The starting design is a 92-residue minibinder that lays its first and third helices against a mostly helical target, a BUB1 N-terminal domain-containing protein from Percomorphaceae.

Target sequence: ISYQDPIALFSHVFSKGVGTRTAAFYMAWAQQFEQKSMNEQADVVYQKALENQAQPTDAVLHHYRLEEVSQTSAKADQCAPSPPITTKI

Starting design: QAASLDPGLKELIIKFFQTIIKNFNPNRIKKAKRLLKEVEKELEAASSSSSSLERRERLRRRRRRLLRILALAKIFRDAFPDFIAELQSSDD

This is the structural model for those sequences.
């Protein structure tokens, strides 16, 4: 197990069904993606938190709104998929 | 199913959260709140003066980062005891 990669740690714990109702778990997980500038993946984690009604839900929504505002200039929420653009093709 | 976690994995995630909590100790939260007030004050001054767009944008990014830090700190400190109890009760 690569404990130097917290993202793998969180993913594995999530697959076991632990922490799925705890906001702190999701926020720590999303923060790891954000620290690596992987904001799309962080957004997926926030969505999972809301879908599973992680407690406290109000705190998740508040933090997610702050994240959404930060990414307003990069809102590619349209039908066109983000071009994967590539550092490597 | 929420199968029991391997005890080694459980310990790792607990230690990871404990490290996060140390980074959000009360003194750092108080400092972040003070810095947020300073940034908001500078943003108000920048809005009423001819400050550059780059400076205003930098201040807005710093404000958002401080707000996210405080929101995260509140989540971790409020939920940490319950999360630890959940991990320990899942297979101990």

Helix 1 lies along the target's Leu9, Phe10 and Val13, while helix 3 runs across Ala24, Met27, His63 and Leu66. All structures and binding changes here are computed, and none has been measured. Each step makes one or more substitutions in the binder, starting from the running best.

Problem: Phe76, in helix 3, rests against the target's Ala24, Met27 and Ala28. Would the Phe76Leu variant bind more weakly than the starting design, or more strongly?

Solution: More weakly, the prediction says. No reliable pose emerges, but leucine may be too small to cover these alanines.

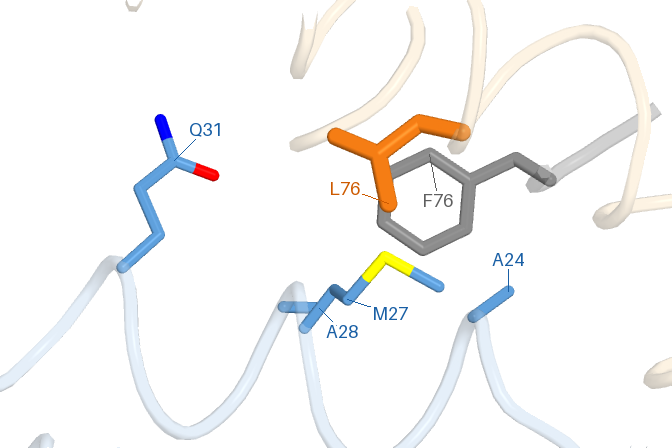
Phe76Leu beside target Ala24, Met27 and Ala28, with the old side chain gray, the new one orange and target residues blue. In every panel, a dashed line is a polar contact in that particular model; some don't hold up in repeat predictions, and the text doesn't count them.

Problem: Gln1, at the binder's N-terminus, grazes target Lys16. If Gln1Ser were made, would binding suffer?

Solution: No, predicted binding improves, and Gln1Ser is carried forward. Ser1 forms a backbone-to-backbone hydrogen bond with Lys16, although binder Leu12 loses target Tyr3. The smaller side chain may let the backbones approach.

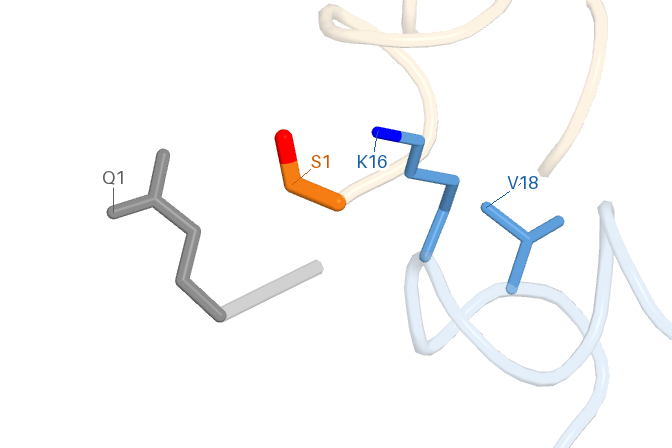
Gln1Ser near target Lys16 and Val18, with the old binder laid onto the new pose.

Problem: Phe83, in helix 3, meets the target's Gly19, Thr22 and Phe25. What does Phe83Tyr do to binding?

Solution: It weakens predicted binding. The pose is too uncertain to read, though the added hydroxyl may be hard to accommodate.

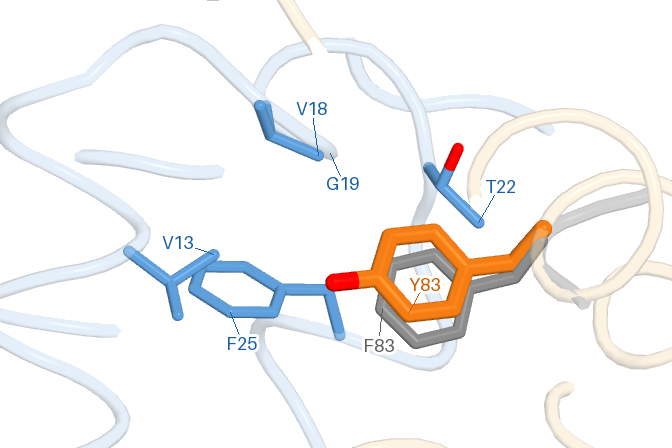
Phe83Tyr beside target Val18, Gly19, Thr22 and Phe25.

Problem: Lys31, in helix 2, has no consistent contact with the target. Which binds more tightly, the Lys31Leu variant or the running best?

Solution: Neither; they look equivalent in the model, so the substitution is not kept. Leucine finds no lasting partner either, which probably explains the tie.

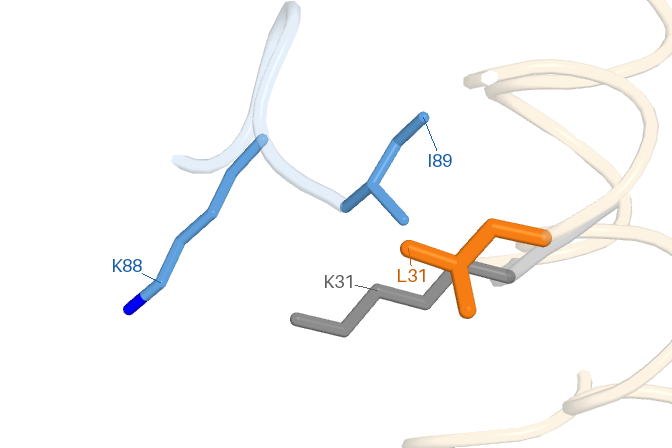
Lys31Leu with target Lys88 and Ile89.

Problem: Arg68, in helix 3, forms salt bridges with target Glu34 and Glu67 and leans on target Leu66. Will the target be bound less tightly after Arg68Gly?

Solution: Yes, less tightly, by prediction, and with no dependable pose. Glycine offers no side chain for these contacts and may also loosen the helix.

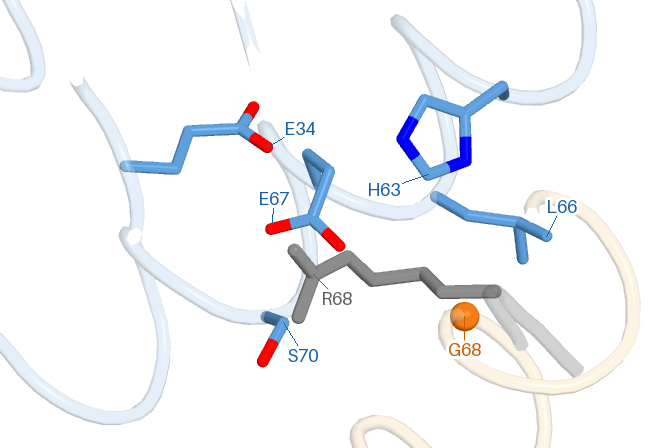
Arg68Gly amid target Glu34, Leu66 and Glu67.

Problem: Ile69, in helix 3, touches Ile89 at the target's C-terminus. Would the Ile69Tyr variant bind more weakly or more strongly than the running best?

Solution: More strongly, the model suggests, and it becomes the running best. Tyr69 reaches target Ile85 as well as Ile89, and binder Leu12 regains target Tyr3. The broad ring probably covers more nonpolar surface.

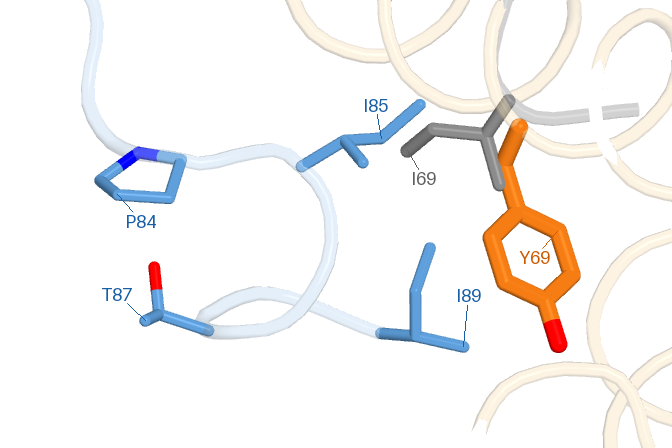
Ile69Tyr beside target Ile85 and Ile89.

Problem: With Ser1 and Tyr69 in place, Phe76 still contacts target Ala24, Met27 and Ala28. If Phe76Leu were made now, would binding suffer?

Solution: Yes, it is predicted to suffer. Leu76 keeps Ala24 but loses Met27 and Ala28. Although binder Ala79 now meets Ala24 too, the patch seems to need the larger ring.

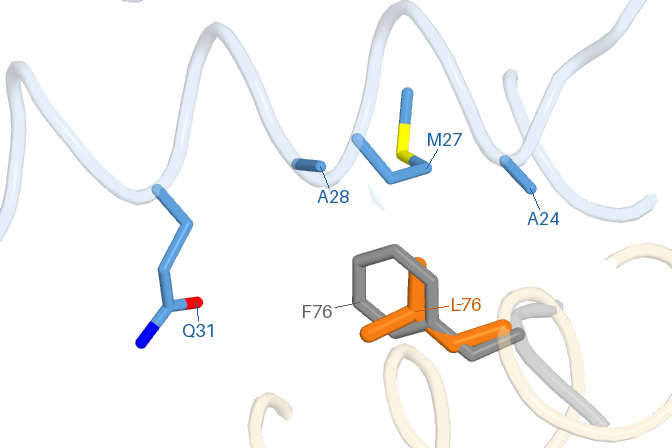
Phe76Leu against target Ala24, Met27 and Ala28.

Problem: Leu87, late in helix 3, only brushes target Val18. What does Leu87Phe do to binding?

Solution: It weakens computed binding. Phe87 makes fuller contact with Val18, so the contacts do not explain the loss.

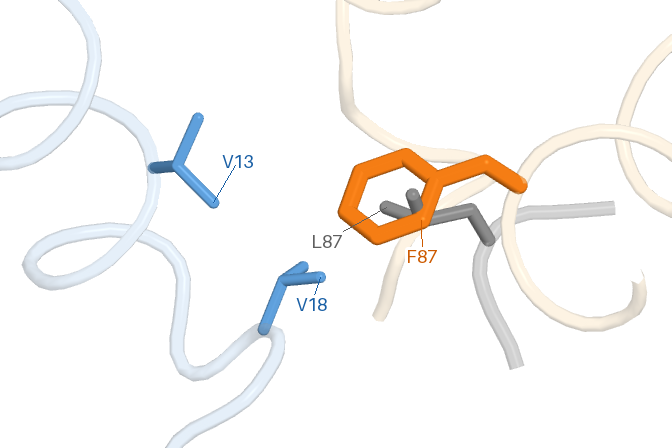
Leu87Phe near target Val13 and Val18.

Problem: Gln18, in helix 1, makes no persistent target contact. Between the Gln18Arg variant and the running best, which binds more tightly?

Solution: Neither, according to the prediction, and Gln18 stays. Arginine also remains clear of the target, so its charge presumably has nothing to act on.

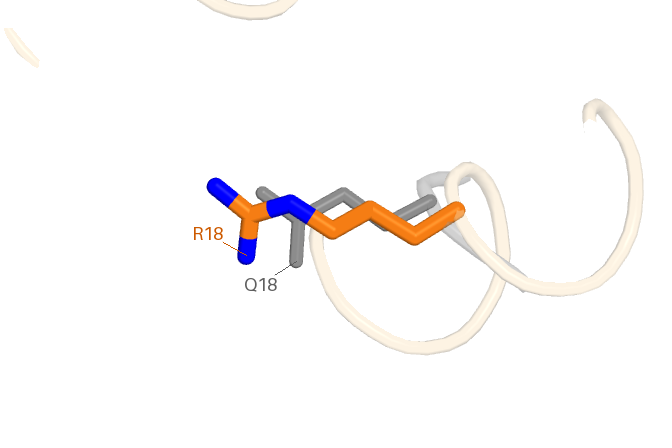
Gln18Arg, with no target residue close enough to be drawn.

Problem: Binder Leu67, in helix 3, touches target Leu66, and Phe76 covers target Ala24, Met27 and Ala28. Will the target be bound less tightly after Leu67Glu + Phe76Leu?

Solution: Yes, far less tightly in the model. The new glutamate still meets Leu66, Leu76 keeps only Ala24, and binder Leu72 loses target His63. Phe76Leu alone cost less on this same design, so placing a charge against a leucine probably adds to the damage.

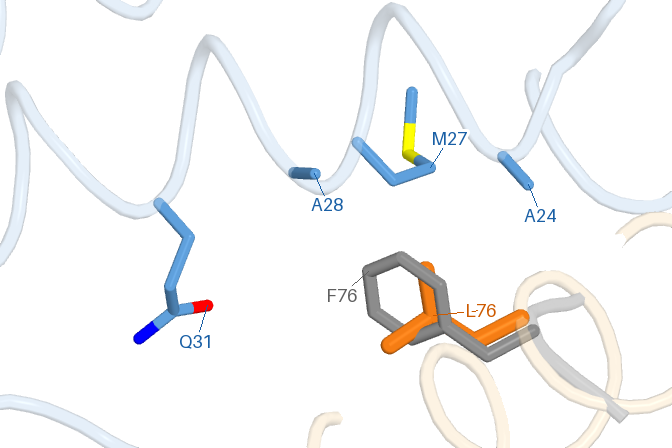
Phe76Leu, from this pair, beside target Ala24, Met27 and Ala28.

Problem: Glu57, in helix 3, sits close to the like-charged target Asp77. Would the Glu57Arg variant bind more weakly or more strongly than the running best?

Solution: Probably neither; the predictions are roughly equal, and Glu57 is retained. Arg57 only skims Asp77 and forms no salt bridge, suggesting that this charge pairing matters little.

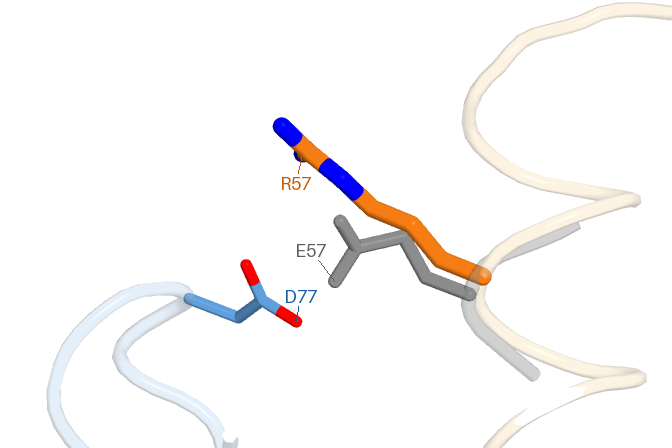
Glu57Arg near target Asp77.

Problem: Lys31 now lightly touches target Ile89, and Glu86, in helix 3, grazes target Val18, Gly19 and Thr22. If Lys31Ile + Glu86Arg were made, would binding suffer?

Solution: Yes, predicted binding suffers. Ile31 remains marginal, Arg86 brushes only Thr22, and binder Phe83 loses target Phe25. That lost contact may matter, but neither substitution can be singled out.

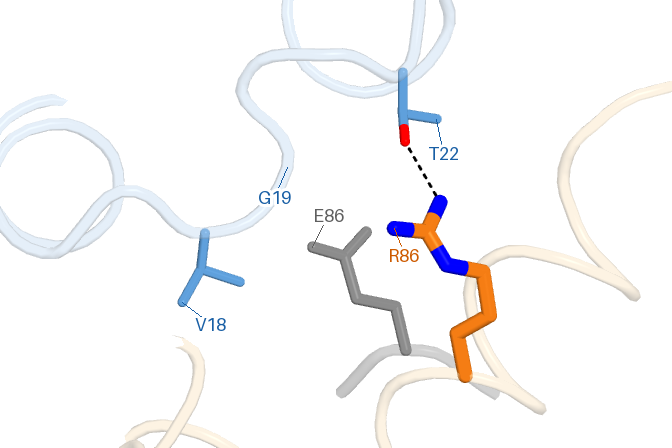
Glu86Arg, from this pair, near target Val18, Gly19 and Thr22.

Problem: Phe17, in helix 1, nestles among the target's Phe10, Ala24, Phe25 and Ala28. What does Phe17Tyr do to binding?

Solution: It greatly weakens predicted binding. Tyr17 hydrogen-bonds to the backbone of Ala24 and Phe25 but no longer packs with Phe25, and binder Ile13 slips off target Phe10. The new bonds apparently cannot repay the cost of forcing a hydroxyl into a snug, nonpolar pocket.

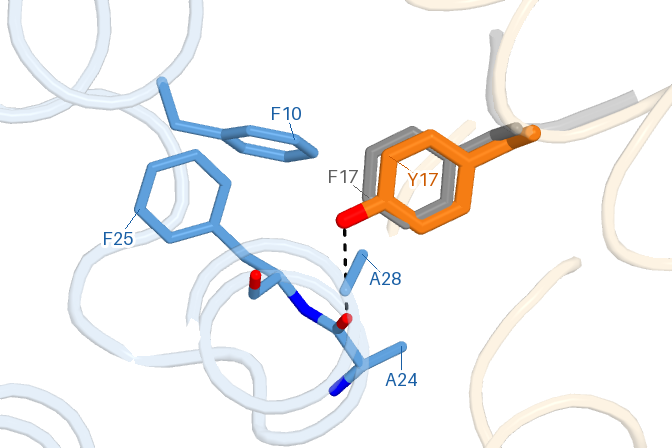
Phe17Tyr among target Phe10, Ala24, Phe25 and Ala28.

Problem: Arg68 currently lies along target Leu66, Glu67 and Ser70, with a salt bridge to Glu67. Which binds more tightly, the Arg68Leu variant or the running best?

Solution: The running best, by a wide predicted margin. Leu68 touches His63, Leu66 and Glu67, but the salt bridge is gone. A purely nonpolar side chain probably leaves these polar neighbours without a partner.

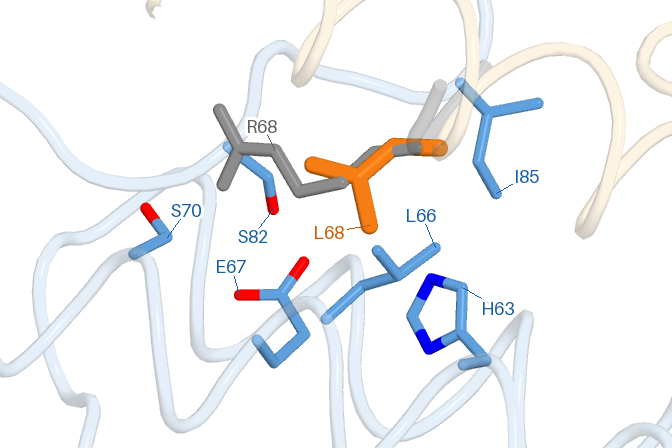
Arg68Leu beside target His63, Leu66, Glu67 and Ser70.

Problem: Binder Leu9, in helix 1, contacts target Tyr3, Leu9, His12 and Val13, while Ala71, in helix 3, just reaches target His62, His63 and Leu66. Will the target be bound less tightly after Leu9Ile + Ala71Ile?

Solution: No, more tightly in the model, and both substitutions are carried forward. Ile9 keeps its neighbours except Val13, and Ile71 settles against target Ala59, His62 and His63, though Tyr69 loses target Ile89. Filling space at position 71 is a plausible cause, but neither change is tested alone.

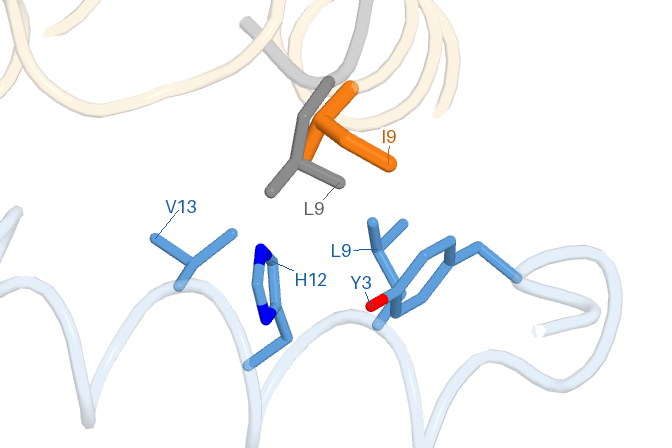
Leu9Ile, from this pair, beside target Tyr3, Leu9, His12 and Val13.

Problem: Leu5, in the N-terminal loop, rests on target Val13, Lys16 and Val18, while Arg65, in helix 3, has no stable target contact. Would Leu5Ser + Arg65Phe make binding weaker or stronger?

Solution: Much weaker, as computed. Ser5 leaves the target, and Ser1 loses its hydrogen bond. Phe65 gains target Ile89, and binder Asp6 forms a salt bridge with Lys16. Losing a hydrophobic anchor may outweigh these gains, although the pair prevents assigning blame.

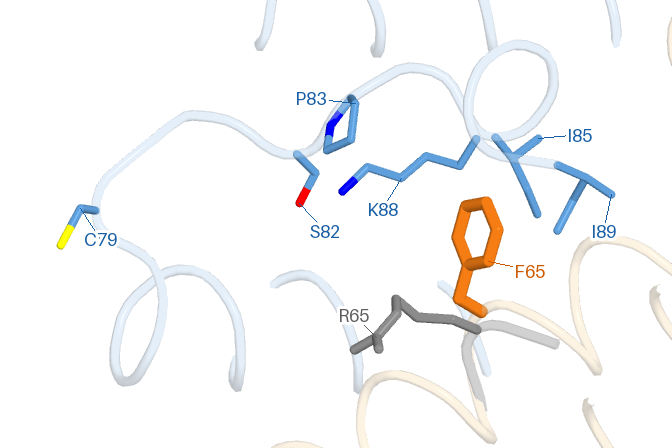
Arg65Phe, from this pair, near target Ile85, Lys88 and Ile89.

Problem: Arg68 now contacts target His63 and Leu66, forms a salt bridge with Glu67 and hydrogen-bonds to Ser70. If Arg68Tyr were made, would binding suffer?

Solution: No, predicted binding holds steady, and Arg68 stays. Tyr68 hydrogen-bonds to His63 and lies against His63, Leu66 and Pro83, while binder Ile20, Asn23 and Arg28 gain contacts near the target's C-terminus. Unlike glycine or leucine, tyrosine shares arginine's long reach and polar tip, which may matter more than charge.

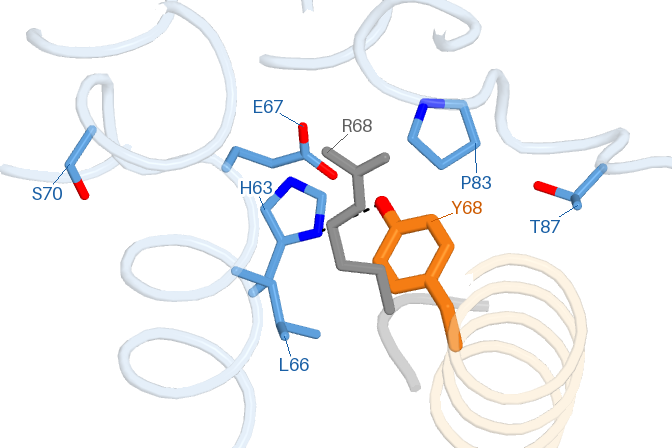
Arg68Tyr among target His63, Leu66, Glu67 and Pro83.

Problem: Phe24, in a binder loop, has no regular target contact, and Phe83 now only skims target Val18, Gly19, Thr22 and Phe25. What does Phe24Leu + Phe83Tyr do to binding?

Solution: It weakens modelled binding. Leu24 stays off the target, while Tyr83 sits against Gly19 and Thr22. The loss agrees with the earlier Phe83Tyr step, but these contacts do not explain it, and Phe24Leu may contribute.

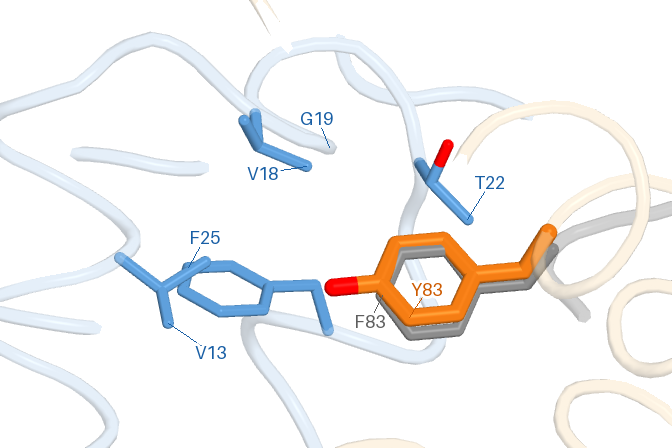
Phe83Tyr, from this pair, near target Val18, Gly19, Thr22 and Phe25.

Problem: Phe16, in helix 1, touches the target's Pro6, Phe10 and Gln32. Which binds more tightly, the Phe16Glu variant or the running best?

Solution: The Phe16Glu variant, by prediction, and it becomes the running best. Glu16 keeps Pro6 and Phe10, loses Gln32 and forms no salt bridge. Elsewhere, binder Arg28 gains target Ile89 and Phe83 gains target Val18, though Arg65 nears the like-charged target Lys88. The binder may sit better without the ring, but the contacts offer no clear explanation.

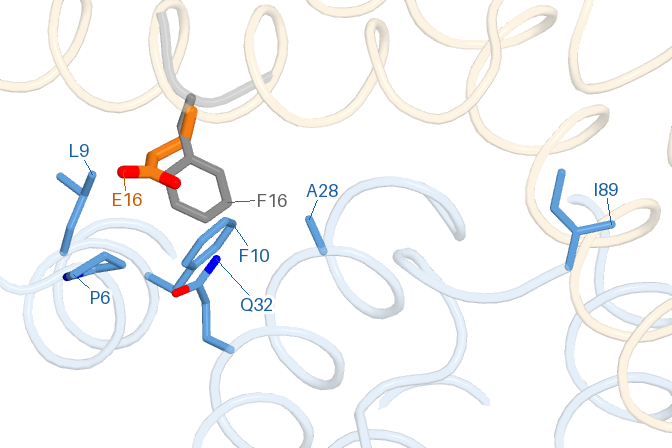
Phe16Glu beside target Pro6, Phe10 and Gln32.

The best design overall carries Gln1Ser + Leu9Ile + Phe16Glu + Ile69Tyr + Ala71Ile. It is predicted to bind far better than the starting design, with a confidently modelled interface.

Final design: SAASLDPGIKELIIKEFQTIIKNFNPNRIKKAKRLLKEVEKELEAASSSSSSLERRERLRRRRRRLLRYLILAKIFRDAFPDFIAELQSSDD

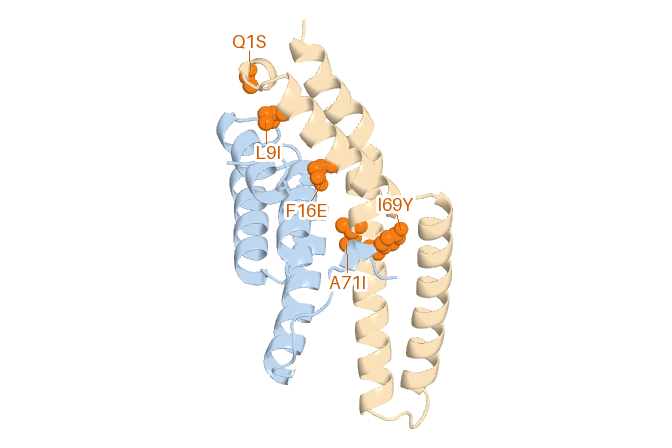
The final complex, with the target pale blue, the binder pale orange and the side chains that differ from the start as orange spheres.

For this target, the predictions favor a nonpolar core built on binder Phe17 and Phe76, which cover the target's Phe10, Ala24, Phe25, Met27 and Ala28, flanked by binder Ile13, Leu72 and Ile75. At position 68 they favor a long side chain with a polar tip, arginine or tyrosine, facing target His63 and Leu66.

Around that core, they favor serine at position 1 beside target Lys16, glutamate over phenylalanine at 16, and tyrosine at 69, although its contacts do not persist in the final model. Paired steps give more tentative support to isoleucine at 9 and 71 and leucine at 5 and 67.

The changes to avoid, on these predictions, are a hydroxyl on the ring at 17 or 83, leucine at 76, glycine or leucine at 68, and phenylalanine at 87. The single substitutions at 18, 31 and 57, which have little or no contact with the target, leave predicted binding about the same.